Side-chain substitutions in a minibinder for a RimI-like acetylase

The starting design is an 82-residue minibinder that lays two helices against its target, the ribosomal protein S18 acetylase RimI-like enzyme from Actinomycetes. Its first helix rests mainly on target loops, and its second mainly against a target helix. All structures and binding effects described here are inferred by computation, not observed in experiments.

Target sequence: MSKQASFTIEPEPIDTPDAQRALDAYVAELDRRFPNGFDTSRAAPPAKTDFVPPNGVFLVVRDEGRVLGCGALRTEPHGIGEIRRMWIAPELRGRGAGRALLRELEEHATELGCDRVRLDTASELREARALYESAGYREIPAYNDNEYARHWYEKALA

Starting design: NDAADAAFVRWFDLPREEMKERYRANLRYYLALLRSGDDDDEDAIRDAANRLVYDLKTYARYTRRYGEKYARILRRQRRRRQ

Computed backbone of the complex, before any changes:
């Protein structure tokens, strides 16, 4: 057995079976959490290249071959990285996986030339808000019209 | 595992087509600025040059971070074919 931590966080194309399984779990969790469900039918599908360098990155969290999380970063103009679609399976909650995933996305944002990162979240996702605030994000005015978002955050990268 | 390795190799390879198209577009724009002979396009010329450099820097950073893993996977795959 490896002497390393049990889970890994690595980049992957968004259209692989494992990446799509993680995204489906993300959607399903939001659909359960939101009182009126989570409707993805109006969102345009992302281009394959939206989440590969230099445009962004998509990360998959695995433990012993099992897909247990994901997160996406897309670069925006003016040195901004937008973090999207963060999900951690219940098996990894309380084990620091959410914080580790956020740190990896921030490191990738730095590698992609961003000097700050932004994200949004819903009121229903209290644990995500606590994670962002403890990781040094500050709340900012809305920067998008995502109908599910109620809180917007930003962090300056070193 | 083989599926994760294949996904990583594809991930590392995908930016080449995107970078080619971005690089060509940025180079065409830069050359058009130089050809126009406009008196006060110095800032635009500098910004266009910086975009060309940005793409090369991004590629270099990711090659430094992931290049050895990529090479190890490719060597492993070649040995399996033998």

On the binder's first helix, Trp11, Leu14, Pro15 and Met19 cover a surface built largely from target Pro11, Pro13, Val52, Pro53 and Pro54. On the second, Tyr62 and Tyr66 hydrogen-bond to target His108. Binder Arg10, Arg65 and Lys69 form salt bridges with target Asp15, Glu104 and Glu10, respectively. Each round makes one substitution in the parent sequence, meaning the best binder design up to that point.

The first round changes Leu14 to Trp on the first helix, and with this applied, predicted binding is roughly maintained. Leucine lies against target Pro13 and Val52, whereas tryptophan keeps Val52 and exchanges Pro13 for Thr49. The larger ring seems to trade one contact for another of similar worth, and Leu14 stays.

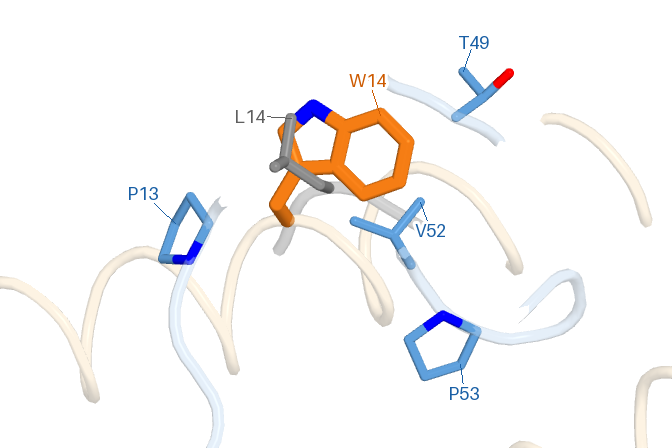
Leu14 to Trp, with the old side chain in gray, the new one in orange and target Pro13, Thr49, Val52 and Pro53 in blue. In every panel, a dashed line is a polar contact in that particular model; the discussion ignores those that don't recur across predictions.

Introduced into the second helix, Arg61 to Tyr tightens predicted binding. Arginine rests against target Glu111 and hydrogen-bonds to its backbone. Tyrosine lies across both Glu107 and Glu111, a helical turn apart, and hydrogen-bonds to Glu107. Binder Thr58 takes up a bond to the Glu111 backbone, while some packing shifts along the first helix. A rigid ring spanning both glutamates plausibly accounts for the gain, and Tyr61 is carried forward.

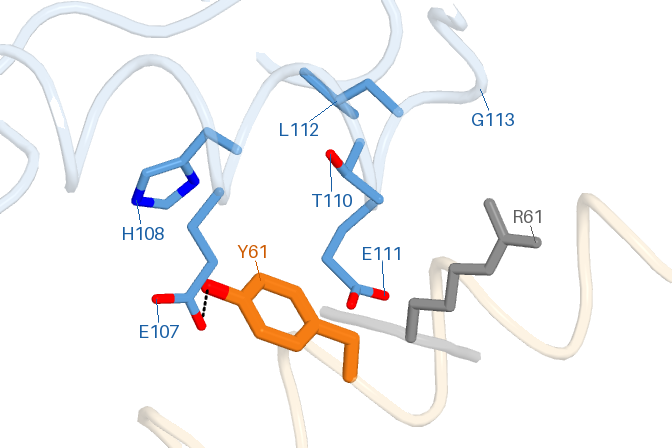
Arg61 to Tyr, beside target Glu107, His108, Glu111 and Leu112.

The Arg10 to Ser variant is predicted to engage the target less strongly than the parent sequence. From the first helix, arginine lies along target Pro13 and pairs with Asp15. Serine, short and uncharged, loses the salt bridge and only grazes Pro13, which probably explains the decline. Arg10 is retained.

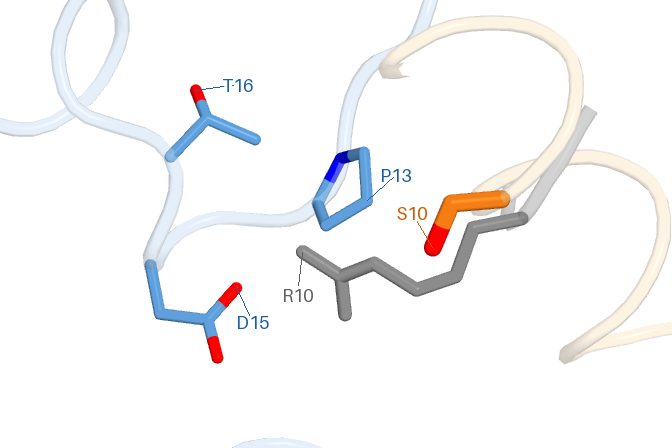
Arg10 to Ser, with target Pro13, Asp15 and Thr16.

In the fourth round, the Glu18 to Thr variant is modelled to bind about as tightly as the parent sequence. Both side chains reach from the first helix to target Pro54, so the charge appears to add little here. The parent sequence is unchanged.

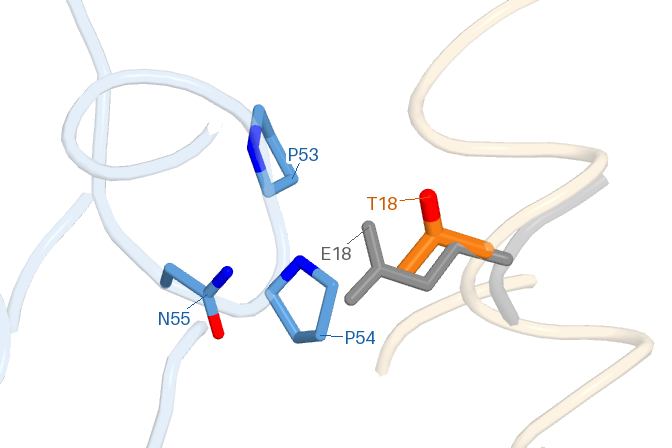
Glu18 to Thr, near target Pro53, Pro54 and Asn55.

Carrying Pro15 to Glu, the design is expected to be a far weaker binder. Proline sits against target Val52 and Pro53, but the variant cannot be placed reliably on the target, so its contacts are unknown. One reasonable inference is that a carboxylate is costly against this nonpolar patch, where it would shed water without gaining a partner. The substitution is dropped.

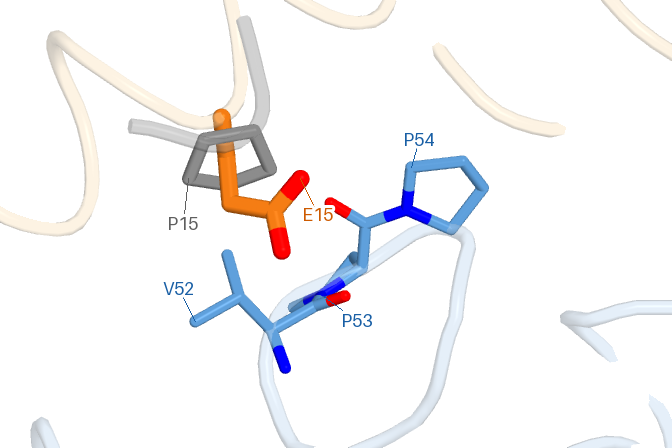
Pro15 to Glu, with the variant laid onto the earlier design's pose beside target Val52, Pro53 and Pro54.

Set against the parent sequence, Ala7 to Leu is far weaker in predicted binding. Alanine, early in the first helix, now only brushes target Pro13 and Thr16, while leucine packs against both. These contacts do not explain the loss, although the site may have little room for bulk. Ala7 stays.

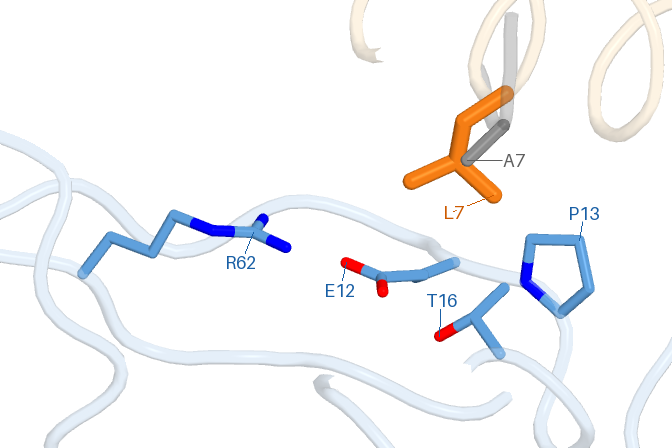
Ala7 to Leu, with target Glu12, Pro13, Thr16 and Arg62.

With Tyr61 to His applied, computed binding is reduced. Histidine touches and hydrogen-bonds to target Glu111 but gives up both the packing and the bond that tyrosine makes with Glu107. This suggests that the ring needs tyrosine's reach to be most useful, and Tyr61 remains.

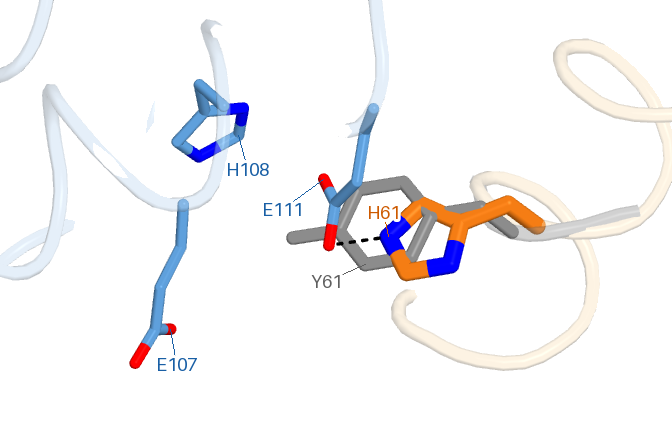
Tyr61 to His, beside target Glu107, His108 and Glu111.

Built into the parent sequence, Tyr54 to Gln strengthens predicted binding. In the current parent, this second-helix tyrosine simply leans on target Gly113. Glutamine keeps that contact and adds a hydrogen bond to the backbone of target Glu111. Backbone carbonyls near the end of a helix often lack partners, so a flexible amide donor is a plausible match. Gln54 is carried forward.

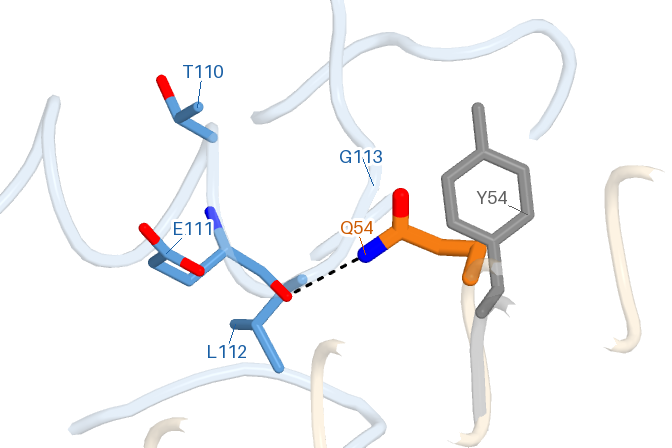
Tyr54 to Gln, with target Thr110, Glu111, Leu112 and Gly113.

The ninth round repeats Glu18 to Thr in the updated parent sequence, and the variant is predicted to engage the target about as strongly. Either residue contacts target Pro54. Binder Arg22 loses a hydrogen bond to target Asn55, apparently at little cost, and Glu18 stays.

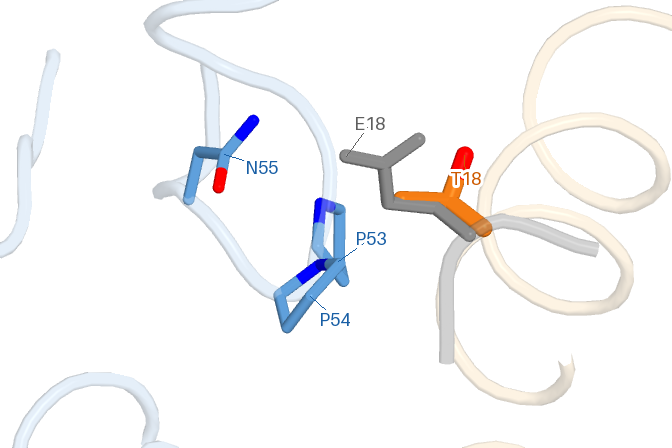
Glu18 to Thr in the ninth round, near target Pro53, Pro54 and Asn55.

In the tenth round, the Gln54 to Thr variant is modelled to bind less tightly than the parent sequence. Threonine lacks the bond to the target Glu111 backbone and scarcely reaches Gly113. Polarity alone thus seems insufficient without the length to deliver the donor, and Gln54 is kept.

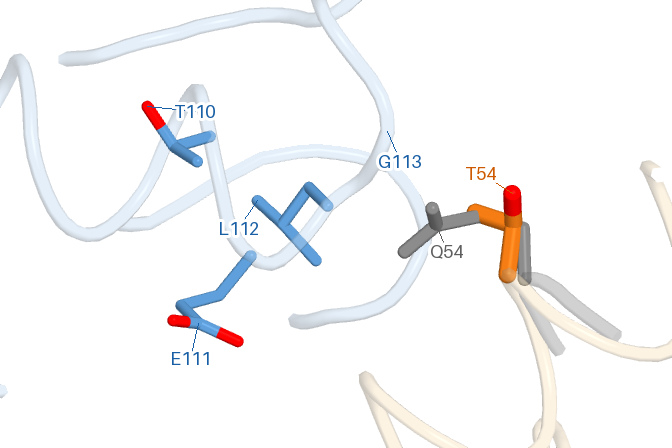
Gln54 to Thr, with target Thr110, Glu111, Leu112 and Gly113.

Carrying Pro15 to Phe, the design is expected to be a stronger binder. Proline contacts target Val52 and Pro53, whereas phenylalanine contacts only Pro53. Nearby, binder Glu18 leaves target Pro54 and gains a hydrogen bond to Asn55. The contacts do not fully account for the improvement, but aromatic rings stack well on proline, and removing a proline may ease the binder's helix. Glutamate also removes that proline and fares badly, so a nonpolar replacement probably matters. Phe15 joins the parent sequence.

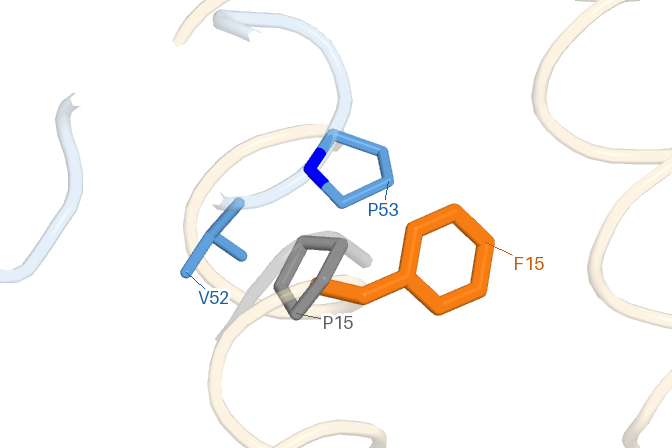
Pro15 to Phe, beside target Val52 and Pro53.

Compared with the parent sequence, Arg65 to Ile gives weaker predicted binding. This second-helix arginine now forms salt bridges with both target Glu104 and Glu107, while isoleucine makes no lasting contact. Elsewhere, binder Ala7 loses its packing against target Glu12, binder Tyr61 its packing against Glu107, and binder Tyr66 its bond to His108. The salt bridges may therefore steady the wider interface, and Arg65 stays.

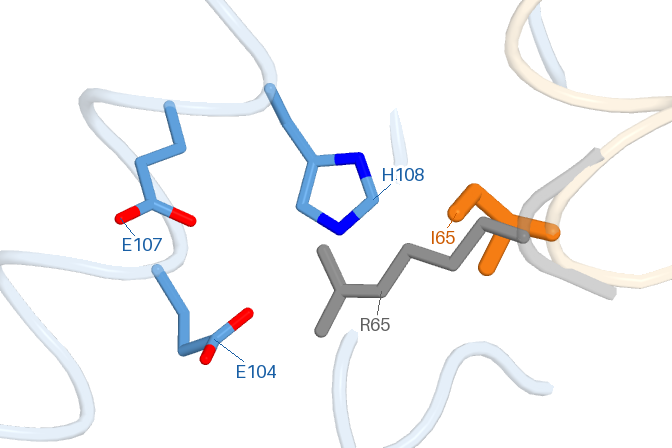
Arg65 to Ile, with target Glu104, Glu107 and His108.

With Glu18 to Asp applied, computed binding is essentially maintained. Glutamate contacts target Thr49 and hydrogen-bonds to Asn55, whereas the shorter aspartate merely skims that loop. Those interactions seem to be worth little, perhaps because water competes for them. The parent sequence keeps Glu18.

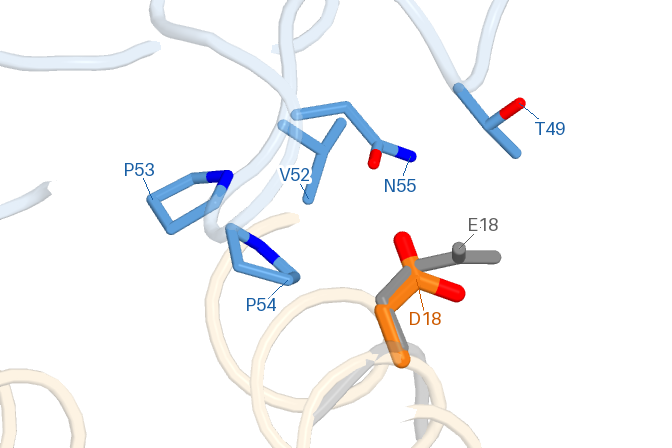
Glu18 to Asp, near target Thr49, Val52, Pro53, Pro54 and Asn55.

Placed in the parent sequence, Arg65 to Phe loosens predicted binding. The salt bridges to target Glu104 and Glu107 disappear, the ring finds no stable partner, and the same contacts elsewhere are lost as with isoleucine. Aromatic bulk appears unable to replace positive charge at this acidic patch, so the substitution is set aside.

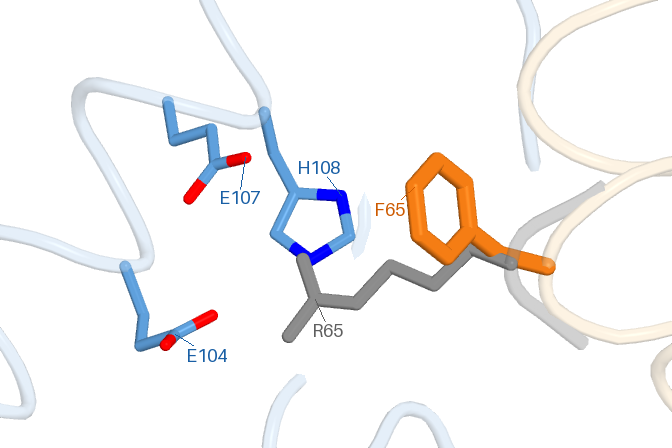
Arg65 to Phe, with target Glu104, Glu107 and His108.

The Glu18 to Thr variant, now made alongside Phe15, is predicted to engage the target about as strongly as the parent sequence. Threonine exchanges glutamate's contacts with target Thr49 and Asn55 for packing against Pro54. This again points to a tolerant position, and Glu18 remains.

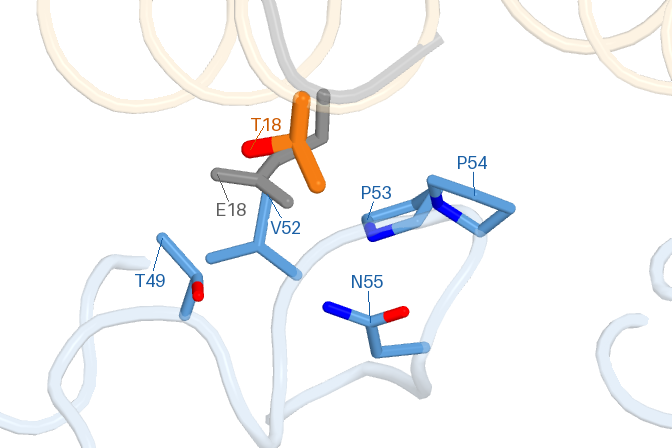
Glu18 to Thr, near target Thr49, Val52, Pro53, Pro54 and Asn55.

In the sixteenth round, the Arg65 to Glu variant is modelled to bind far less tightly than the parent sequence. Glutamate holds no steady contact in place of the salt bridges, and the binder shifts on the target. Binder Ala7 and Trp11 lose their packing against target Glu12, as does binder Arg10 against Pro13. Repulsion from target Glu104 and Glu107 would explain why reversing the charge costs more than removing it. Arg65 is retained.

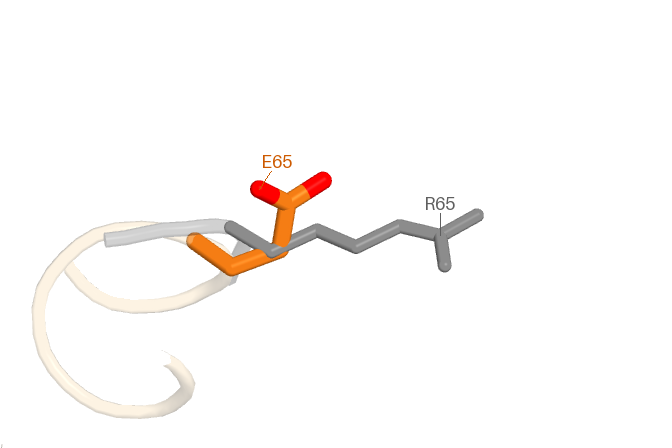
Arg65 to Glu, with the parent binder laid onto the variant's pose and no target residue close enough to be drawn.

The best design overall combines Pro15 to Phe, Tyr54 to Gln and Arg61 to Tyr. Its predicted binding is far better than that of the starting design, and its interface is modelled with confidence.

Final design: NDAADAAFVRWFDLFREEMKERYRANLRYYLALLRSGDDDDEDAIRDAANRLVQDLKTYAYYTRRYGEKYARILRRQRRRRQ

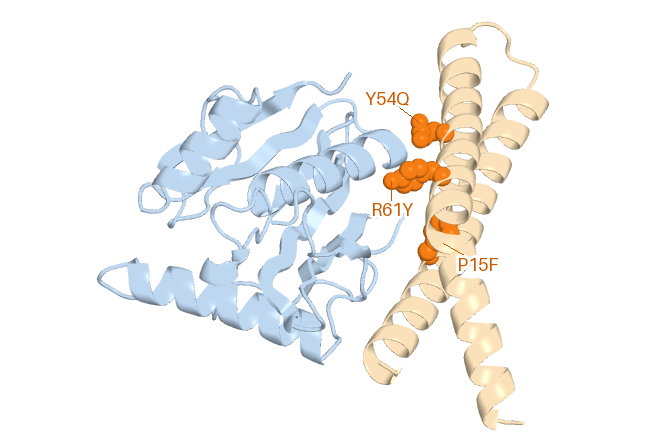
The whole final complex, with the target in pale blue, the binder in pale orange and the side chains that differ from the start as orange spheres.

Against the target's proline-rich surface, the predictions favor nonpolar groups on the binder's first helix, notably Phe15 on target Pro53, together with a long, positive Arg10 reaching target Asp15. On the second helix, they favor positive Arg65 paired with target Glu104 and Glu107, Tyr61 spanning Glu107 and Glu111, and a donor as long as Gln54 for the Glu111 backbone. Binder Trp11, Tyr62 and Tyr66 supply further aromatic packing around the target's prolines and His108, although no round tests them.

Binder position 14 accepts leucine or tryptophan, and position 18 accepts glutamate, aspartate or threonine, with little predicted difference. The predictions disfavor the shorter side chains tried at positions 10, 54 and 61 and nonpolar ones at 65. Above all, they argue against leucine's bulk at position 7 and a negative charge at 15 or 65.